The target is a DinB family protein.

Target sequence: MDFSSIKNSLIELKDVLQQLNNETFAQPIPSLSNATIGEHTRHIIELYQAVLTAYDSGILNYDARERNKTIQENKNIALITIDEIVENIEKEDKKLTMKHCVSNAVTLIETNYFREVLYNLEHCIHHQALIKVGLLSFNDITINETFGVAPSTLEFRKACAQ

Starting minibinder sequence: QIVDRFRENLKQLVKHLLELVDFFSDRIEDEDEAEELFEEKYQRYAPAYIEFFYDNGLADEEDREEFLRIFDEKRADFKDEFIERYRERNQ

All structures here are computed, and so is every verdict on whether a change strengthens, weakens or preserves binding; nothing is measured.

## Trial 1: H16L, D22N, F23T

What would you expect from making H16L, D22N and F23T in the starting binder's first helix?

Prediction: Expect stronger binding, probably.

H16 only grazes the target, whereas L16 packs against target I71, a natural hydrophobic partner. Binder N22 sheds a negative charge and settles against target T53. The smaller T23 keeps target L52 but gives up Q49. Elsewhere, binder Q12 gains hydrogen bonds to target N68 and K69, and binder E19 no longer crowds the like charge of target E66. The three changes share the credit, and all carry forward.

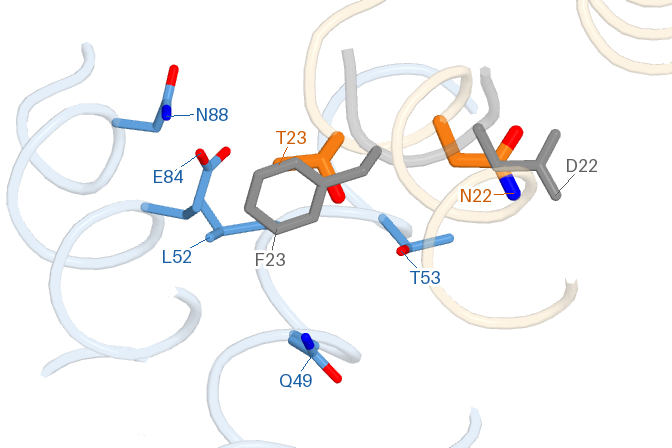
F23T and D22N near target Q49, L52 and T53, with old side chains gray, new ones orange and target residues blue. Here and below, any dashes link polar atoms that lie close in one sampled model; the description keeps to bonds found in a majority of the models.

## Trial 2: L13V, R44E

Would L13V and R44E hurt how the best design so far sticks to the target?

Prediction: Yes, they are predicted to hurt badly.

Binder R44, in the second helix, packs on target I80 and forms salt bridges with E84 and E87. Glutamate reverses that charge, while valine shortens a first-helix residue that only brushes target T70 and I77. The variant has no reliable pose, so we cannot tell which change matters. Neither is kept.

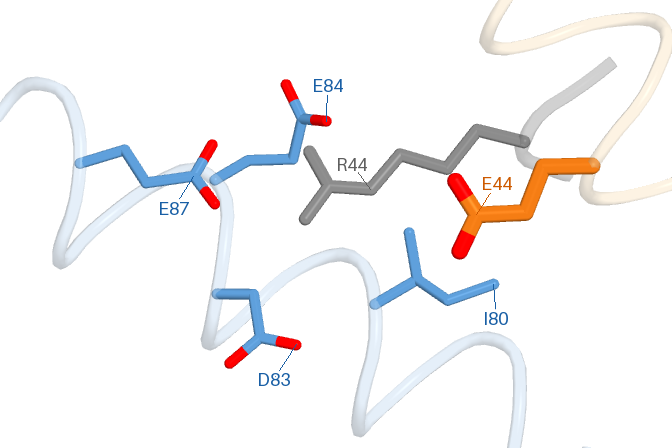
R44E near target I80, E84 and E87, with the variant laid onto the earlier pose.

## Trial 3: Q12M, E19K

Would Q12M with E19K count as affinity maturation?

Prediction: No, predicted affinity stays about flat.

M12 keeps the backbone hydrogen bond to target N68 and packs there, but loses glutamine's bond to the target K69 backbone. K19 reaches target Q49, where E19 had no steady partner. Meanwhile, binder K15 loses its salt bridge to target E66. Gains and losses may cancel, and the pair is dropped.

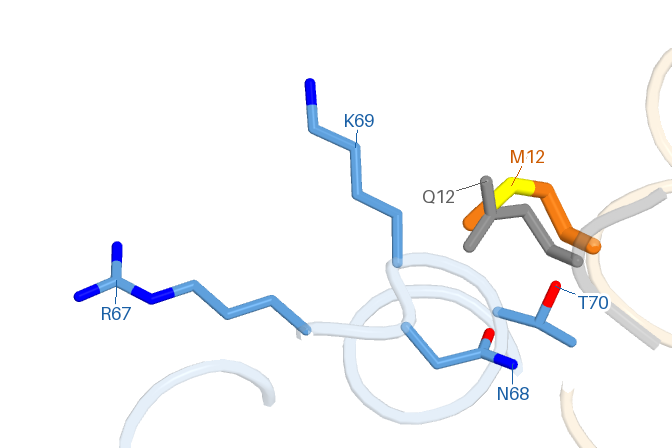
Q12M beside target N68, K69 and T70.

## Trial 4: E19D, D26E, A48S

Is a variant with E19D, D26E and A48S likely to gain or lose affinity?

Prediction: It is likely to lose affinity.

D19, like E19, finds no steady partner. Lengthening binder D26 trades a salt bridge with target K91 for a position beside the acidic D56. In the second helix, S48 retains alanine's backbone bond to target N74 and packing on I77, but loses N76. The poorer charge pairing is a plausible cause, though it is not isolated. None is kept.

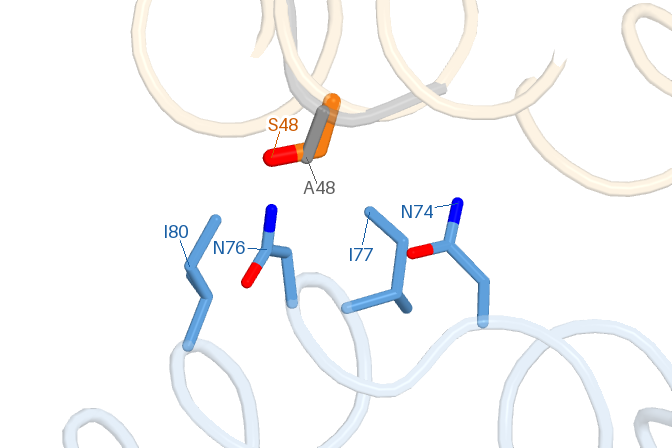
A48S among target N74, N76, I77 and I80.

## Trial 5: R27Q, R89K

Suppose we can afford only variants that improve binding: does R27Q with R89K qualify?

Prediction: It doesn't; predicted binding goes down.

Q27 still hydrogen-bonds to target N88, and K89, in the binder's third helix, still forms a salt bridge with target D56. Binder Q12 loses its bond to target K69, but other contacts appear, so the contacts do not readily explain the decline. Both arginines stay.

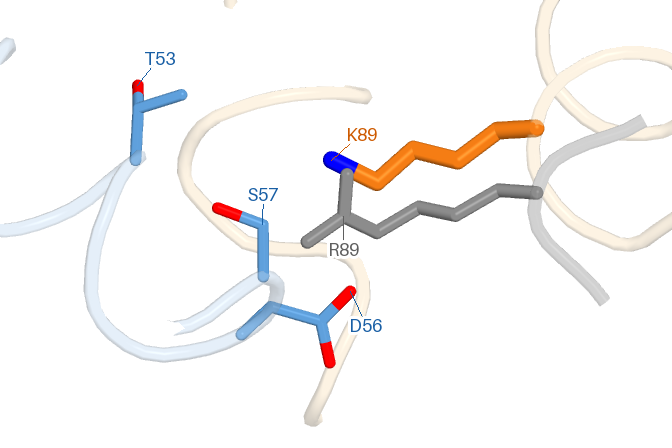
R89K near target T53, D56 and S57.

## Trial 6: K15L, S25Y, D55Y

What would you expect from applying K15L, S25Y and D55Y?

Prediction: Expect much weaker binding.

Leucine cannot reproduce binder K15's salt bridge with target E66. Tyrosine replaces both the small S25, which rests against target D56, and D55, which has no steady target contact. Losing the charge pair may contribute, but no dependable pose emerges to separate the effects. All three are discarded.

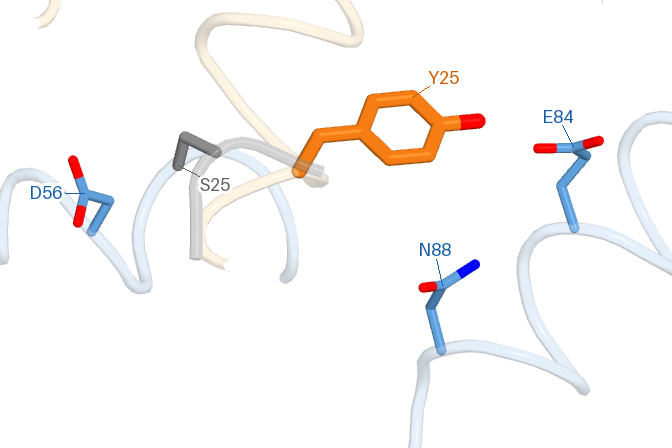
S25Y near target D56, with the variant laid onto the earlier pose.

## Trial 7: K15E, L20F

Would K15E and L20F hurt the binder's hold on the target?

Prediction: Yes, they are predicted to hurt.

K15E turns attraction to target E66 into a meeting of negative charges. F20, despite its larger ring, only skims target E84, just as leucine does. Repulsion is the likelier explanation, although the changes come together. Neither carries forward.

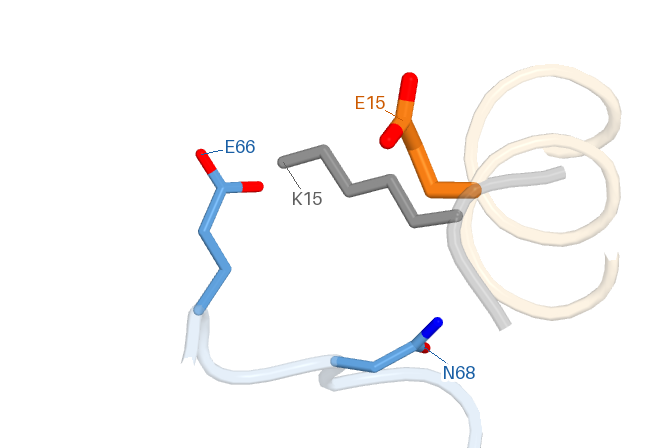
K15E beside target E66 and N68.

## Trial 8: Q12N, Y45H

Would Q12N with Y45H mature the binder's affinity?

Prediction: No, predicted affinity erodes sharply.

Binder Q12 bonds to target N68 and K69, and asparagine has less reach. Binder Y45 lies across target I77, I80 and E84, and the smaller, more polar histidine may cover those isoleucines poorly. With no trustworthy pose, both ideas remain inferences. The pair is rejected.

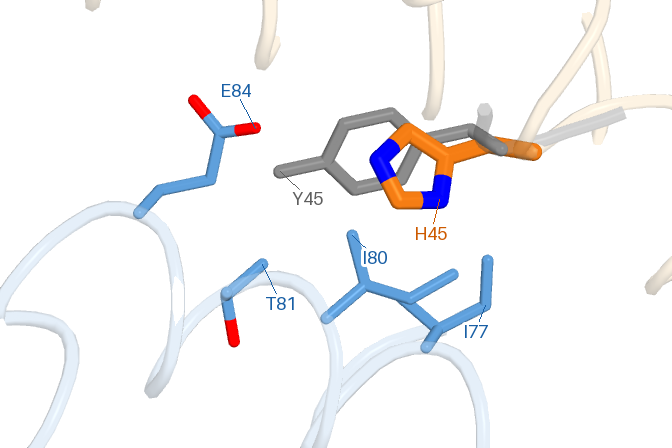
Y45H near target I77, I80 and E84, with the variant laid onto the earlier pose.

## Trial 9: T23S, K41R, Y45I

Should T23S, K41R and Y45I together gain or lose affinity?

Prediction: They are likely to lose a great deal.

Serine removes a methyl group from binder T23, which packs on target L52. Arginine preserves the charge of K41, which pairs with target E84, but alters its shape. Isoleucine removes the Y45 ring. Again no pose is reliable; a second setback involving Y45 suggests that tyrosine matters, without proving it. Nothing is kept.

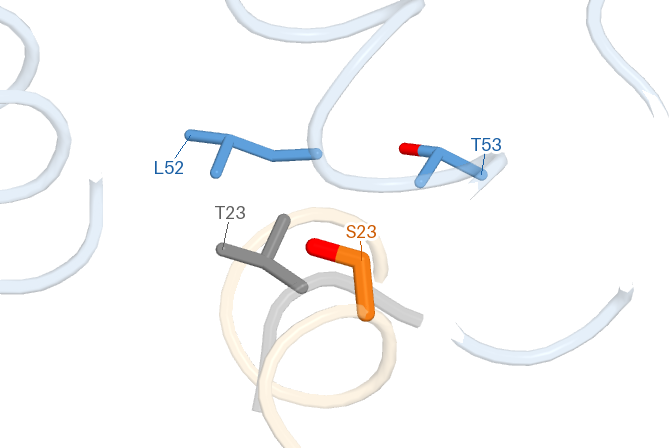
T23S beside target L52 and T53.

## Trial 10: D30T, R44D

If only improved binders earn a place in the budget, does D30T with R44D qualify?

Prediction: It qualifies; predicted binding goes up.

Binder loop position 30 has no steady target contact before or after. D44 gives up arginine's salt bridges to target E84 and E87 and hardly reaches I80. The gains lie in the first helix: binder L16 packs on target N68, E19 bonds to T53, and L20 packs on E84. Perhaps the binder seats differently. The R44 salt bridges are evidently dispensable, so charge reversal alone is a poor explanation for trial 2. Both changes carry forward.

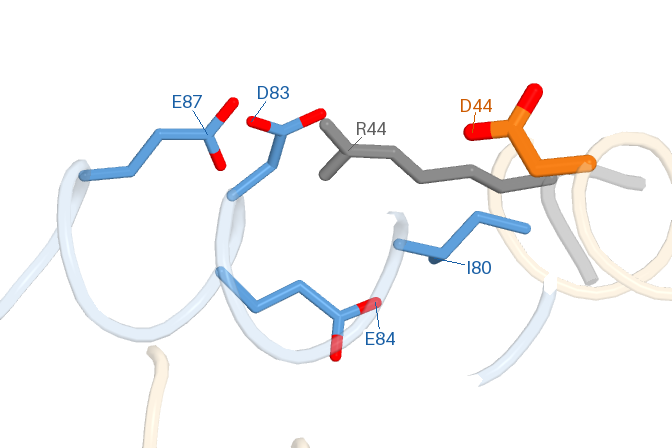
R44D near target I80, E84 and E87.

## Trial 11: L16G, F52Y

What would you expect if L16G and F52Y were applied?

Prediction: Expect far weaker binding.

Glycine removes the side chain that packs on target N68 and I71, and it tends to destabilize helices. Tyrosine adds a hydroxyl to binder F52, which sits against target N22, E73 and N74. Either could be costly, and no credible pose is available to decide. Both are dropped.

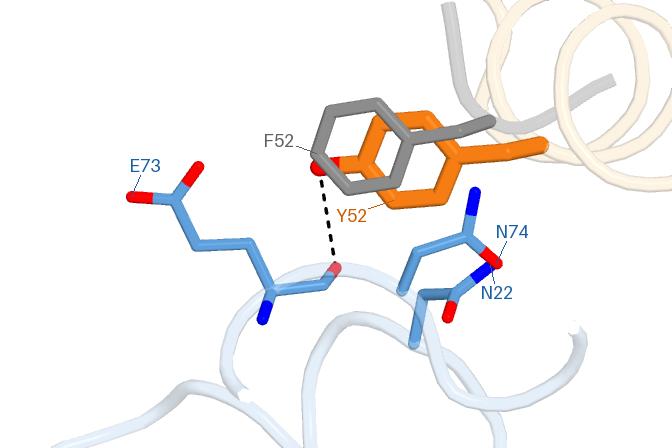
F52Y among target N22, E73 and N74.

## Trial 12: D44Q

Would D44Q on its own hurt binding?

Prediction: No, it should help.

Aspartate scarcely reaches target I80, while the longer glutamine packs against it. Glutamine also removes a negative charge near the target's acidic E84 and E87, and is better suited to a helix. Any of these may contribute, but here the credit belongs to a single change, which is kept.

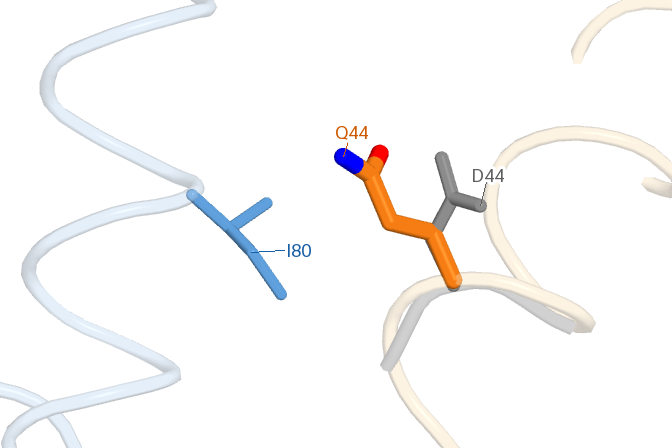
D44Q beside target I80.

## Trial 13: Q12H, E19Q, R27K

Would Q12H, E19Q and R27K be considered affinity-maturing?

Prediction: Yes, together they raise predicted affinity.

H12 keeps the backbone bond to target N68 and shifts its packing to K69. Neutral Q19 retains the hydrogen bond to target T53 and adds packing on Q49. Where R27 now only rests on target E87, K27 bonds to that residue's backbone and to N88. Binder N22 also gains a bond to target T53. The first helix seems better anchored along its length, and all three carry forward.

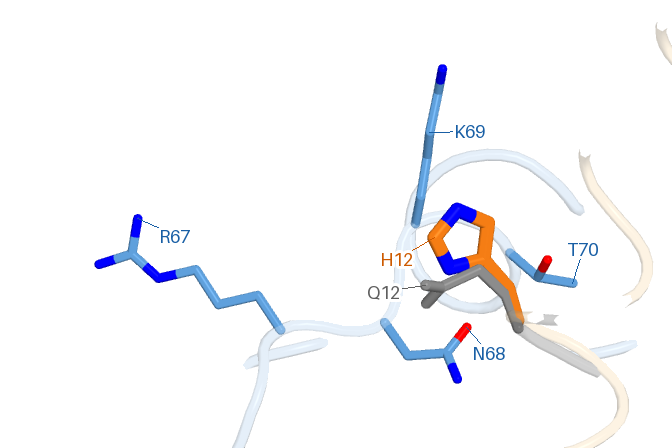
Q12H beside target N68, K69 and T70.

## Trial 14: S25Q, K27E

Is the S25Q and K27E variant likely to gain or lose affinity?

Prediction: It is likely to lose heavily.

Q25 forfeits serine's hydrogen bond to target D56. E27 loses both of lysine's partners, target E87 and N88, and glutamate cannot donate those hydrogen bonds. Binder H12 also slips off target K69. Losing neighboring anchors together probably explains the fall. Neither change is kept.

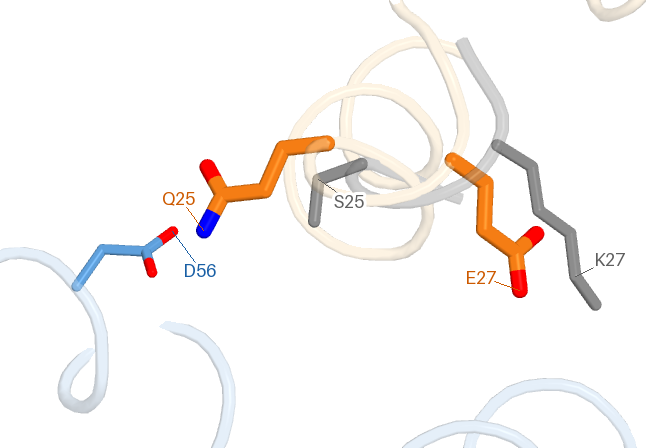
K27E and S25Q with target D56, the old binder laid onto the new pose.

## Trial 15: S25F, I50L, R85K

With room only for improvements, do S25F, I50L and R85K qualify?

Prediction: They don't; predicted binding is roughly flat.

F25 replaces the hydrogen bond to target D56 with packing, so this position can accept bulk. Binder positions 50 and 85 have no steady target contact either way. Binder Y45 gains packing on target T81 and E84, while N22 loses its bond to target T53 and R89 its salt bridge to D56. These may offset each other, and the changes are not adopted.

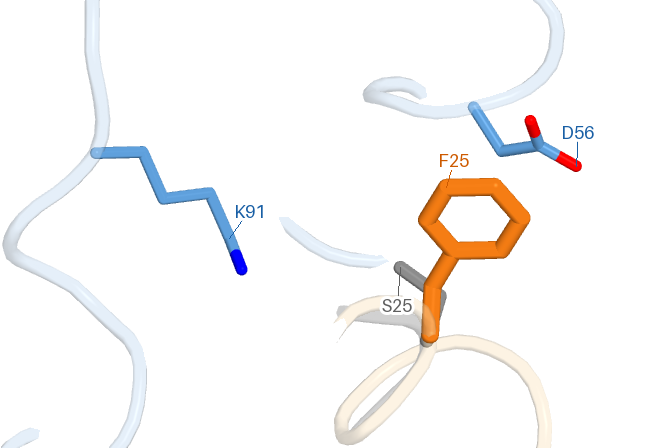
S25F near target D56 and K91.

## What the target wants

The best design overall comes from trial 13, with far better predicted binding than the start. It carries Q12H, H16L, E19Q, D22N, F23T, R27K, D30T and R44Q.

Final sequence: QIVDRFRENLKHLVKLLLQLVNTFSDKIETEDEAEELFEEKYQQYAPAYIEFFYDNGLADEEDREEFLRIFDEKRADFKDEFIERYRERNQ

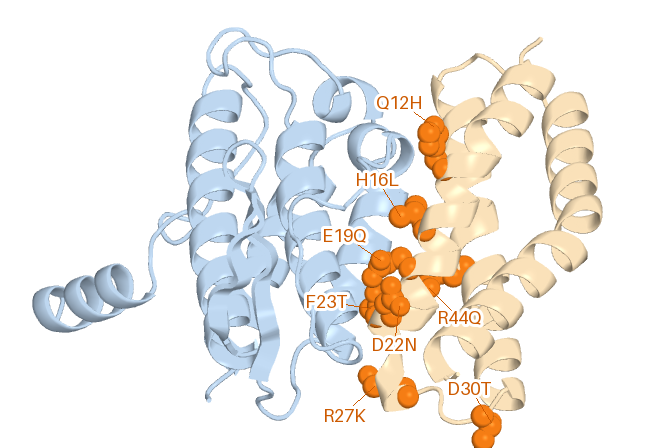
The final complex, with the target pale blue, the binder pale orange and side chains that differ from the start as orange spheres.

Along the binder's first helix, the predictions favor histidine at 12 beside target N68 and K69, a positive charge at 15 for target E66, and leucine at 16 against target I71. They favor neutral amides at 19 and 22 for target T53, with T23 and F24 packing on target E84 and N88. Aspartate at 26 pairs with target K91, and lysine at 27 donates hydrogen bonds to target E87 and N88.

On the second helix, they favor K41 opposite target E84, glutamine at 44 against target I80, and tyrosine at 45 over target I77 and I80. The small A48 and aromatic F52 meet the target around N74. Binder S25 and R89 engage target D56, but appear more negotiable.

The predictions argue against acids at binder positions 15 and 27, lengthening D26, and shrinking L16 or Y45, although each warning comes from combined changes. They also caution against prizing every salt bridge: the best design does without those of R44.